Target: tail terminator, from Weaselvirus
Target sequence: MGLLSTARQDIKETLEQNGIKAVGYNEDNILAPVAIIVPDEMYILPPANKQKMNQLNVGISVLVVASRGLKDKHADELDDLIEKVVLLLDEFMDIDYVTGPGKVSIKSQDHLGAVIHVQYQIKIGGSN
Starting nanobody: EVQLVESGGGLVQAGGSLRLSCVASGITSSSYEQAWYRQPPGNERDWVATIIYDVTIYADSVKGRFTVSRDNAKNTLYLQMNSLEPEDTATYYCWDYFNRIWGQGTLVTVSS

Every structure and every binding effect below was predicted by computer, and nothing was measured in the lab. Residues are numbered sequentially along each chain, so the nanobody numbers don't follow an antibody numbering scheme.

### Mutant 1: Thr50 to Tyr

Thr50 sat in CDR2 of the binder and made only slight contact with the target's Thr99. The change replaced this small, mildly polar side chain with a large aromatic one.

The mutant was predicted to impair binding severely, so the starting design remained the best design so far. The model no longer settled on a trustworthy placement, which leaves no new contacts to interpret. A likely reason is size: Thr50 contributed little itself, but there may have been no room for a ring there.

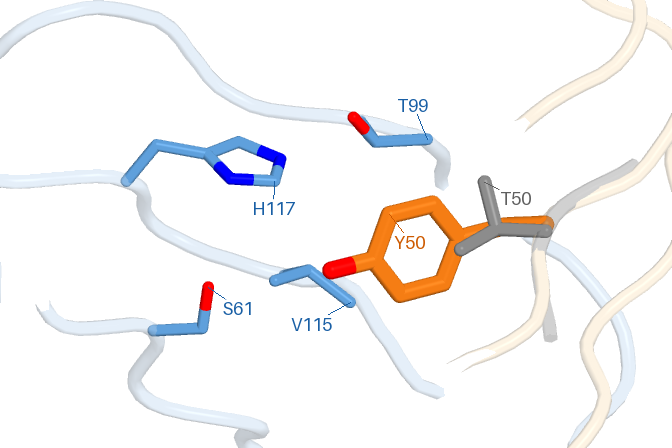
Close-up of Thr50 to Tyr, with the old side chain in gray, the new one in orange and the target's Ser61, Thr99, Val115 and His117 in blue. The close-ups each come from a single predicted structure, whose polar contacts are dashed; the description keeps to bonds found in a majority of the models.

### Mutant 2: Ile52 to Thr

Ile52, also in CDR2, lay against two greasy target residues, Val38 and Val115. Thr is similar in shape to Ile but smaller, and it carries a polar hydroxyl.

This was a much poorer predicted binder, and the change was dropped. Again the model gave no placement it could stand behind. Probably the two valines lost a greasy partner and got a partly polar one that suited them less.

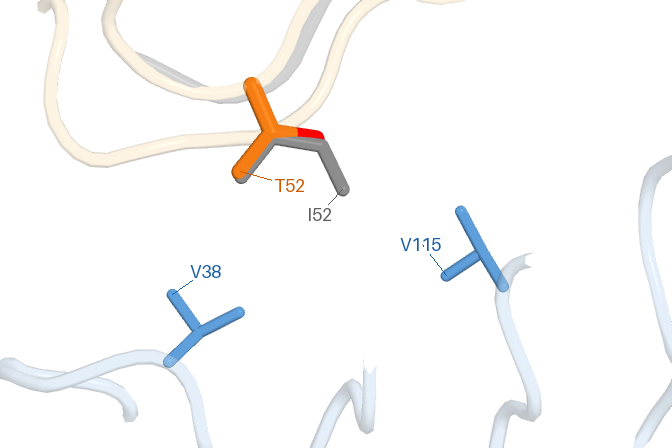
Close-up of Ile52 to Thr, laid onto the earlier design's pose, with the target's Val38 and Val115.

### Mutant 3: Arg100 to Ser

Arg100, in CDR3, formed a salt bridge with the target's Asp96. Ser is short and uncharged.

The change was computed to be unfavorable, though not as drastically as the two before it, and Arg100 was kept. Ser100 only grazed the target's Tyr43. Elsewhere, the binder's Ile57 picked up a contact with the target's Gly113, which evidently did not make up the difference. The likely cause is the lost pairing of opposite charges, since Ser cannot replace it.

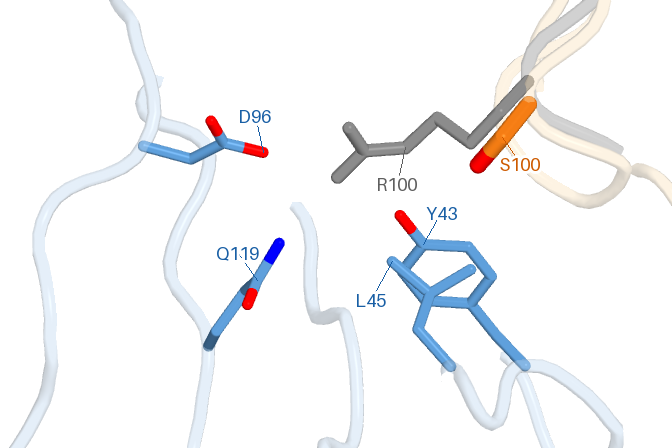
Close-up of Arg100 to Ser, with the target's Tyr43, Leu45, Asp96 and Gln119.

### Mutant 4: Ile57 to Ala

Ile57, near the end of CDR2, rested on the target's Gly102 and Val104. Ala is also nonpolar but has a much smaller side chain.

The mutant was predicted to diminish binding by a large margin, and the best design so far did not change. No reliable placement came out of the model. Ala keeps the greasy character but not the bulk, so the loss of contact surface is a reasonable explanation.

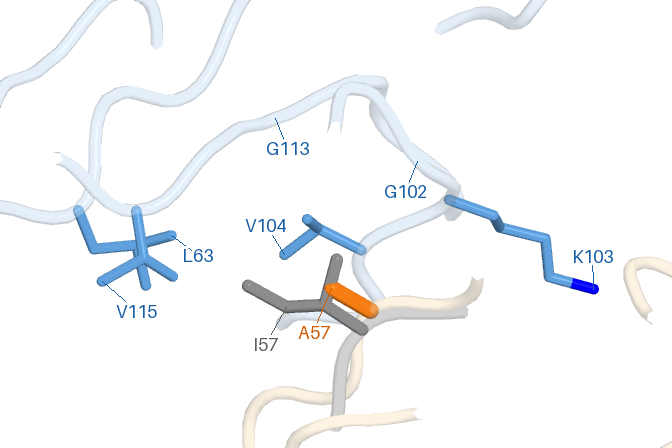
Close-up of Ile57 to Ala, with the target's Leu63, Gly102, Lys103, Val104, Gly113 and Val115.

### Mutant 5: Glu33 to Leu

Glu33, in CDR1, was hydrogen bonded to the target's Ser61 and His117 and also lay against His117. Leu is of roughly similar size but has no charge and no hydrogen-bonding group in its side chain.

Binding was predicted to be badly impaired, so Glu33 stayed. The model could not place this mutant with confidence either. The probable reason is that Leu left two polar target residues without their hydrogen-bonding partner.

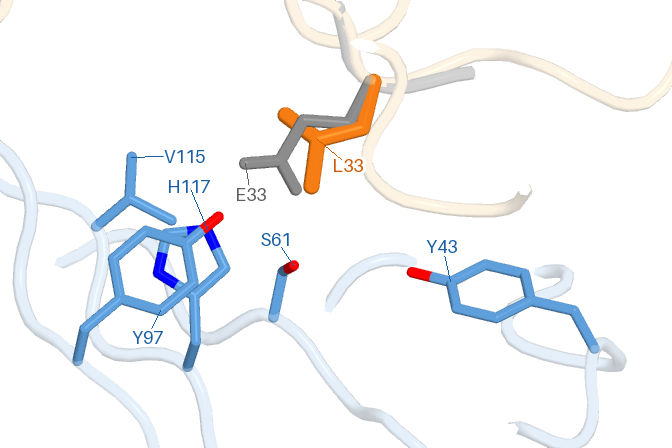
Close-up of Glu33 to Leu, laid onto the earlier design's pose, with the target's Tyr43, Ser61, Tyr97, Val115 and His117.

### Mutant 6: Val55 to Phe

Val55, in CDR2, touched only the target's Tyr25. Phe is also nonpolar but much larger, and aromatic.

This was a better predicted binder and became the best design so far. Phe55 reached a greasy patch on the target made of Ile30, Ile36, Leu63 and Ile106. Its neighbors shifted as well: the binder's Ile57 gained contacts with Gly113 and Ala114, while Ile52 lost Val115, and Tyr53 lost both Val38 and a hydrogen bond to the backbone of Pro39. The gain probably came from the large nonpolar ring covering several greasy residues at once, which outweighed those losses.

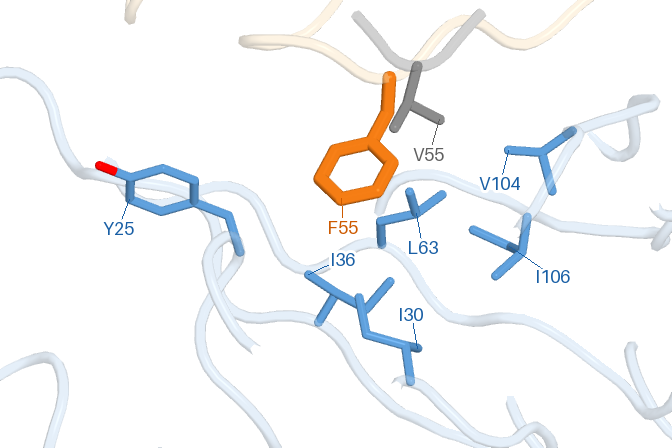
Close-up of Val55 to Phe, with the target's Tyr25, Ile30, Ile36, Leu63, Val104 and Ile106.

### Mutant 7: Tyr53 to Ala

With Phe55 in place, the binder's Tyr53 in CDR2 was left with one contact, against the target's Tyr25. The change cut this large aromatic side chain down to a single methyl group.

It was predicted to improve binding, and Ala53 was carried forward alongside Phe55. Ala53 still touched Tyr25. The contact list doesn't show where the gain came from. It does suggest that the big Tyr side chain was doing little by this stage, so little was lost by removing it.

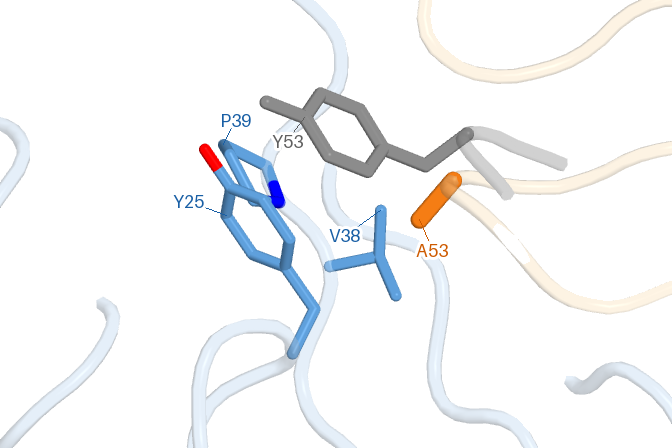
Close-up of Tyr53 to Ala, with the target's Tyr25, Val38 and Pro39.

### Mutant 8: Phe98 to Lys

In the best design so far, Phe98 of CDR3 made only glancing contact with the target's Met42. Lys swaps the greasy ring for a long, positively charged chain, close to a target loop that carries acidic residues.

Predicted binding was about the same, so the change was not adopted. Lys98 lay against the target's Glu41. The charges are complementary, but the benefit was probably small, and Phe98 had not been contributing much to begin with.

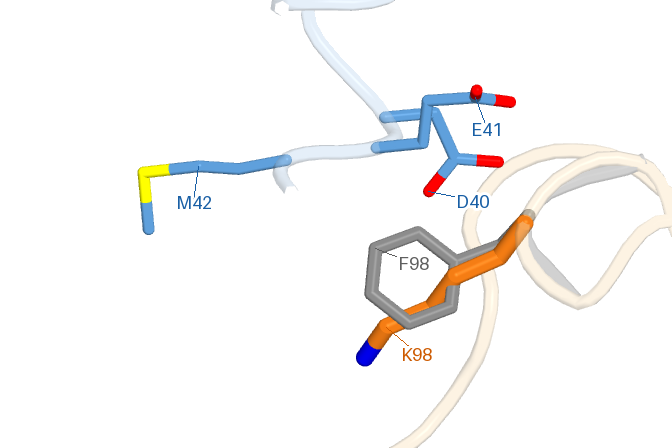
Close-up of Phe98 to Lys, with the target's Asp40, Glu41 and Met42.

### Mutant 9: Thr56 to Val

Thr56, in CDR2, had light contact with the target's Lys103, Val104 and Ser105. Val has nearly the same shape but no hydroxyl.

The mutant was computed to be neutral, and Thr56 was retained. Val56 made the same light contacts with the same three residues. The side chain seems too loosely engaged for its polarity to matter much.

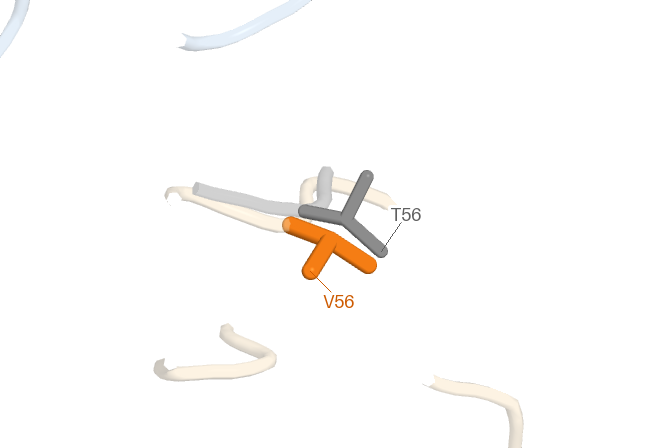
Close-up of Thr56 to Val, with no target residue close enough to be drawn.

### Mutant 10: Tyr58 to His

Tyr58, in CDR2, was joined to the target's Lys103 by a hydrogen bond between the two backbones. The change put a smaller, more polar ring on the same stretch of chain.

No real difference in binding was predicted, and Tyr58 stayed. His58 kept the backbone hydrogen bond to Lys103. Since the recorded contact doesn't involve the side chain, it makes sense that exchanging one ring for another had little effect.

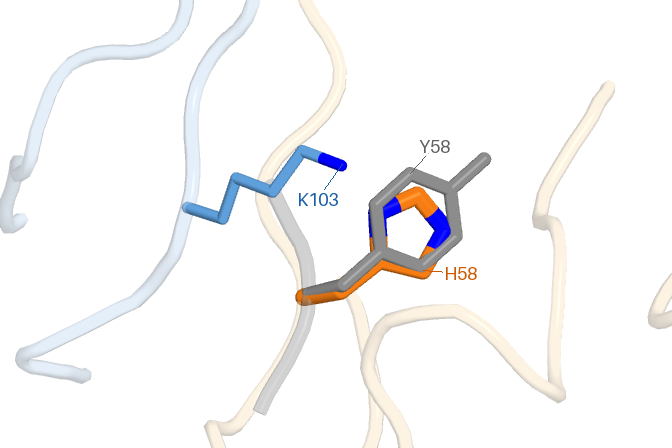
Close-up of Tyr58 to His, with the target's Lys103.

### Mutant 11: Phe55 to Tyr

This change returned to position 55, where Phe covered the target's Ile30, Ile36, Leu63 and Ile106. Tyr keeps the aromatic ring and adds a hydroxyl.

The result was a predicted binder on a par with the best design so far, which kept Phe55. Tyr55 still covered Ile36, Leu63 and Ile106 but no longer touched Ile30. The ring itself probably does most of the work here, with the hydroxyl neither helping nor hurting noticeably.

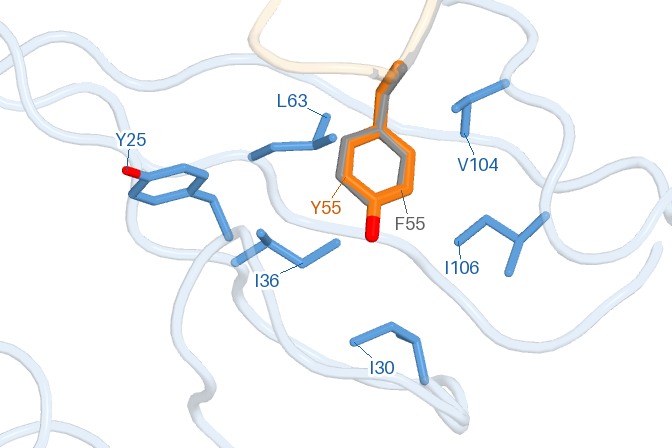
Close-up of Phe55 to Tyr, with the target's Tyr25, Ile30, Ile36, Leu63, Val104 and Ile106.

### Mutant 12: Ile52 to Glu, Ile57 to Gly and Tyr58 to Met

Three CDR2 changes were made together. Ile52 touched the target's Val38, Ile57 touched Gly102 and Gly113, and Tyr58 held its backbone hydrogen bond to Lys103. The replacements were an acidic side chain, no side chain at all, and a flexible nonpolar one.

Together they were predicted to impair binding severely, and none was kept. The model had no dependable placement to offer. A charge facing Val38 and the loss of the Ile57 side chain are both plausible causes, but this mutant cannot separate them or assign a share to Met58.

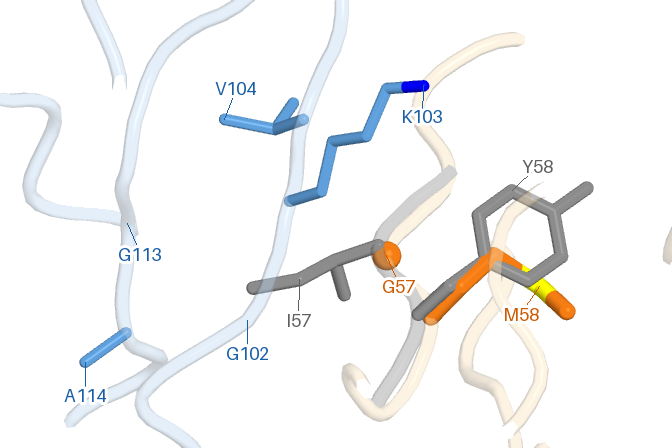
Close-up of Ile57 to Gly and Tyr58 to Met, laid onto the earlier design's pose, with the target's Gly102, Lys103, Val104, Gly113 and Ala114.

### Mutant 13: Ile52 to Tyr

Here Ile52, still resting on the target's Val38, was changed alone. Tyr is far larger than Ile, with an aromatic ring and a hydroxyl.

It was a much poorer predicted binder, so Ile52 remained. Once more, no confident arrangement emerged. Smaller, more polar Thr had also fared badly here, so the spot probably suits a mid-sized, fully nonpolar side chain.

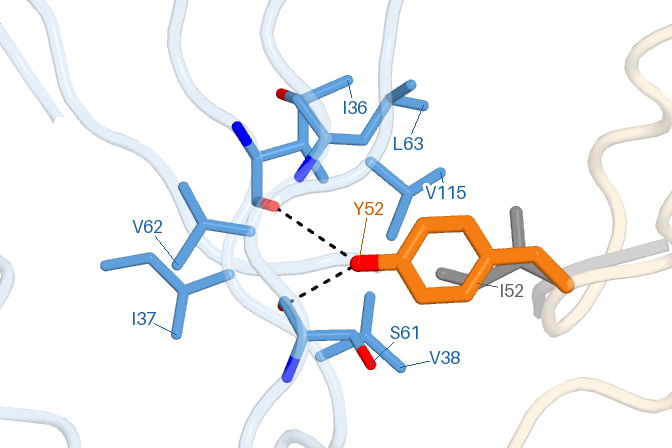
Close-up of Ile52 to Tyr, with the target's Ile36, Ile37, Val38, Ser61, Val62, Leu63 and Val115.

### Mutant 14: Glu33 to Asn, Ile52 to Met and Tyr97 to Thr

This mutant combined changes in all three CDRs. Glu33 was hydrogen bonded to the target's Ser61 and His117 and lay against His117. Ile52 touched Val38. The binder's Tyr97, in CDR3, was hydrogen bonded to Asp96 and lay against the target's own Tyr97 and His117.

The combination was computed to be strongly unfavorable, and all three changes were discarded. Asn33 hydrogen bonded to Asp40 and Ser61, Met52 touched Val38, Leu63 and Val115, and Thr97 touched only Asp40. Every direct contact these positions had made with His117 was gone, which may be part of the reason, but no single change can be blamed.

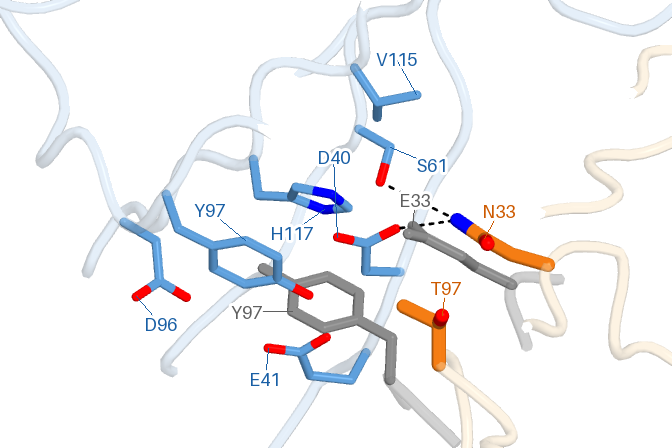
Close-up of Tyr97 to Thr and Glu33 to Asn, with the target's Asp40, Glu41, Ser61, Asp96, Tyr97, Val115 and His117.

### Mutant 15: Phe55 to Ile

Position 55 was changed once more, from the Phe covering Ile30, Ile36, Leu63 and Ile106 to Ile, which is nonpolar but smaller and not aromatic.

This change was predicted to diminish binding, and Phe55 was kept. Ile55 touched only Leu63. Greasiness alone was apparently not enough, and the likely shortfall was the reach of the larger ring.

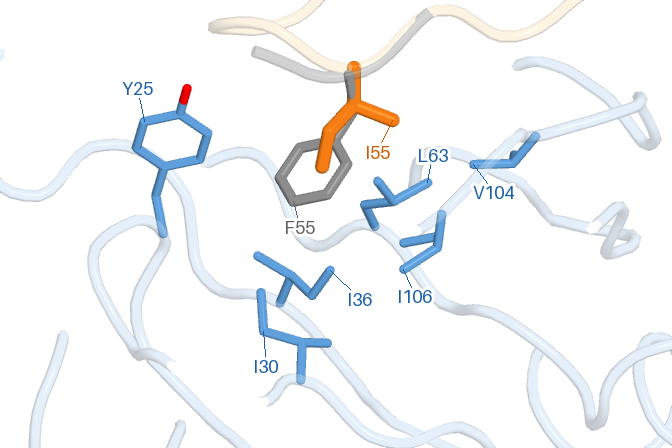
Close-up of Phe55 to Ile, with the target's Tyr25, Ile30, Ile36, Leu63, Val104 and Ile106.

### Mutant 16: Tyr32 to Ile, Tyr97 to Asn and Phe98 to Lys

Tyr32, in CDR1, was hydrogen bonded to the target's Tyr25 and lay against Tyr25, Val38 and Pro39. The binder's Tyr97 had the same contacts with Asp96, Tyr97 and His117 as before, and Phe98 barely reached Met42. Two aromatic residues and a third in CDR3 thus gave way to one aliphatic, one small polar and one positively charged side chain.

The trio was predicted to boost binding, and all three changes entered the best design so far. Ile32 touched Tyr25, Val38 and Asp40, Asn97 hydrogen bonded to the target's Asp40 and Tyr97, and Lys98 formed a salt bridge with Glu41. Better matching of the polar and acidic target residues may explain the gain. Lys98 had made no clear difference alone in an earlier background, and the other two changes were never tested separately, so the credit stays shared.

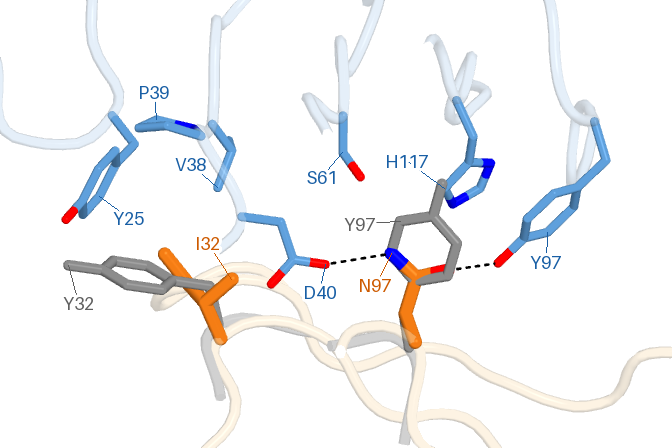
Close-up of Tyr97 to Asn and Tyr32 to Ile, with the target's Tyr25, Val38, Pro39, Asp40, Ser61, Tyr97 and His117.

### Mutant 17: Asn97 to Glu

The newly introduced Asn97 was hydrogen bonded to the target's Asp40 and Tyr97. Glu is slightly longer and negatively charged.

Predicted binding was essentially unchanged, and Asn97 stayed. Glu97 kept a hydrogen bond to the target's Tyr97 and lay against Tyr97 and His117, but it lost Asp40 and placed its negative charge near Asp96. The binder's Glu33 also stopped resting on His117. The new contacts and the unfavorable charge probably roughly cancelled out.

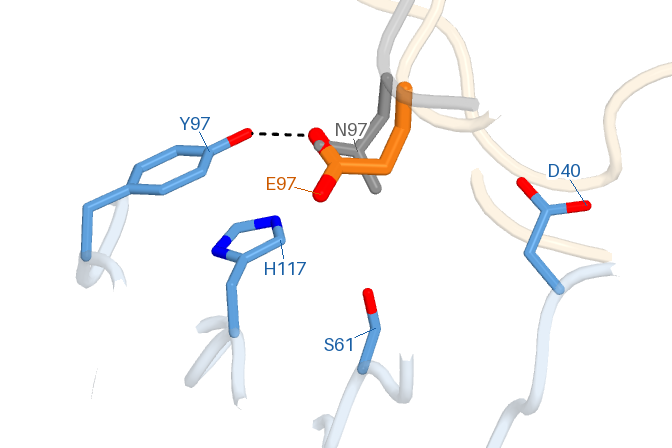
Close-up of Asn97 to Glu, with the target's Asp40, Ser61, Tyr97 and His117.

### Mutant 18: Trp95 to Lys

Trp95, at the start of CDR3, was hydrogen bonded to the target's Tyr97. Lys is flexible and charged, with no aromatic ring.

It was a poorer predicted binder, and Trp95 was retained. Lys95 kept a hydrogen bond to Tyr97, while Glu33 again lost its contact with His117. That same loss had accompanied an unchanged prediction in the previous mutant, so the contacts don't fully explain the drop. Loss of the large aromatic side chain is a possible cause.

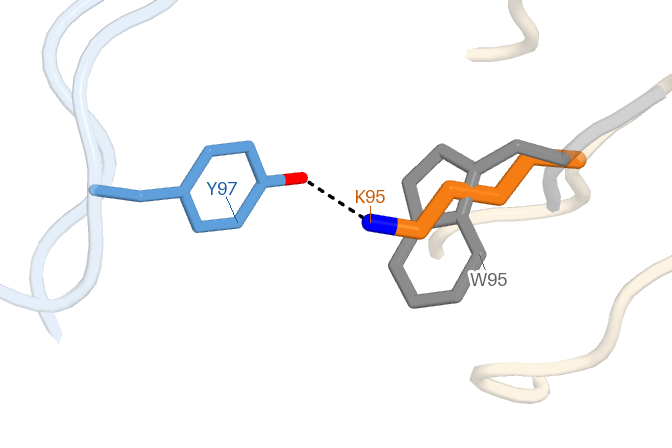
Close-up of Trp95 to Lys, with the target's Tyr97.

### The overall best

The best design overall was the one from mutant 16. It carried Ile32, Ala53, Phe55, Asn97 and Lys98, and it was predicted to bind far better than the starting nanobody, with a confidently modelled interface.

Final nanobody: EVQLVESGGGLVQAGGSLRLSCVASGITSSSIEQAWYRQPPGNERDWVATIIADFTIYADSVKGRFTVSRDNAKNTLYLQMNSLEPEDTATYYCWDNKNRIWGQGTLVTVSS

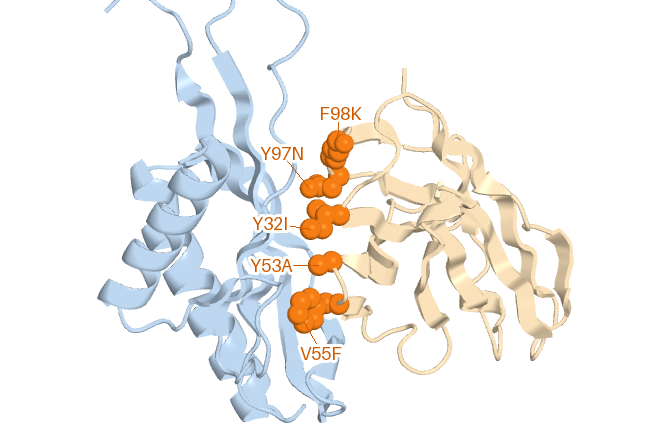
The whole final complex, with the target in pale blue, the binder in pale orange and the side chains that differ from the start as orange spheres.

### What this target wants from a binder

The predictions favor a greasy core in CDR2 with polar and charged contacts around it. Position 55 should carry a large aromatic side chain to cover the target's Ile30, Ile36, Leu63 and Ile106: Phe and Tyr were predicted to do about equally well, and Val and Ile less well. Position 52 favors Ile against Val38. Thr and Tyr were each strongly unfavorable there, while Glu and Met appeared only in failed combinations. Position 57 also favors Ile, since trimming it to Ala was costly. Position 50 should not be given a Tyr, and position 53 did better with a small Ala once Phe55 was present.

Around that core, the predictions favor Glu33 for the target's Ser61 and His117, and Arg100 for its Asp96. Leu33 and Ser100 gave up those interactions and were predicted to bind less well. Trp95 is also worth keeping, although the reason is less clear.

Ile32, Asn97 and Lys98 are favored as a set, with their individual shares unknown. Position 97 accepted either Asn or Glu in that setting. Positions 56 and 58 tolerated the single changes tried, Val and His, so they look like poor places to seek large gains. The main things to avoid are shrinking or adding polarity to the greasy CDR2 contacts, forcing bulk into positions 50 and 52, and removing the charged partners of His117 and Asp96.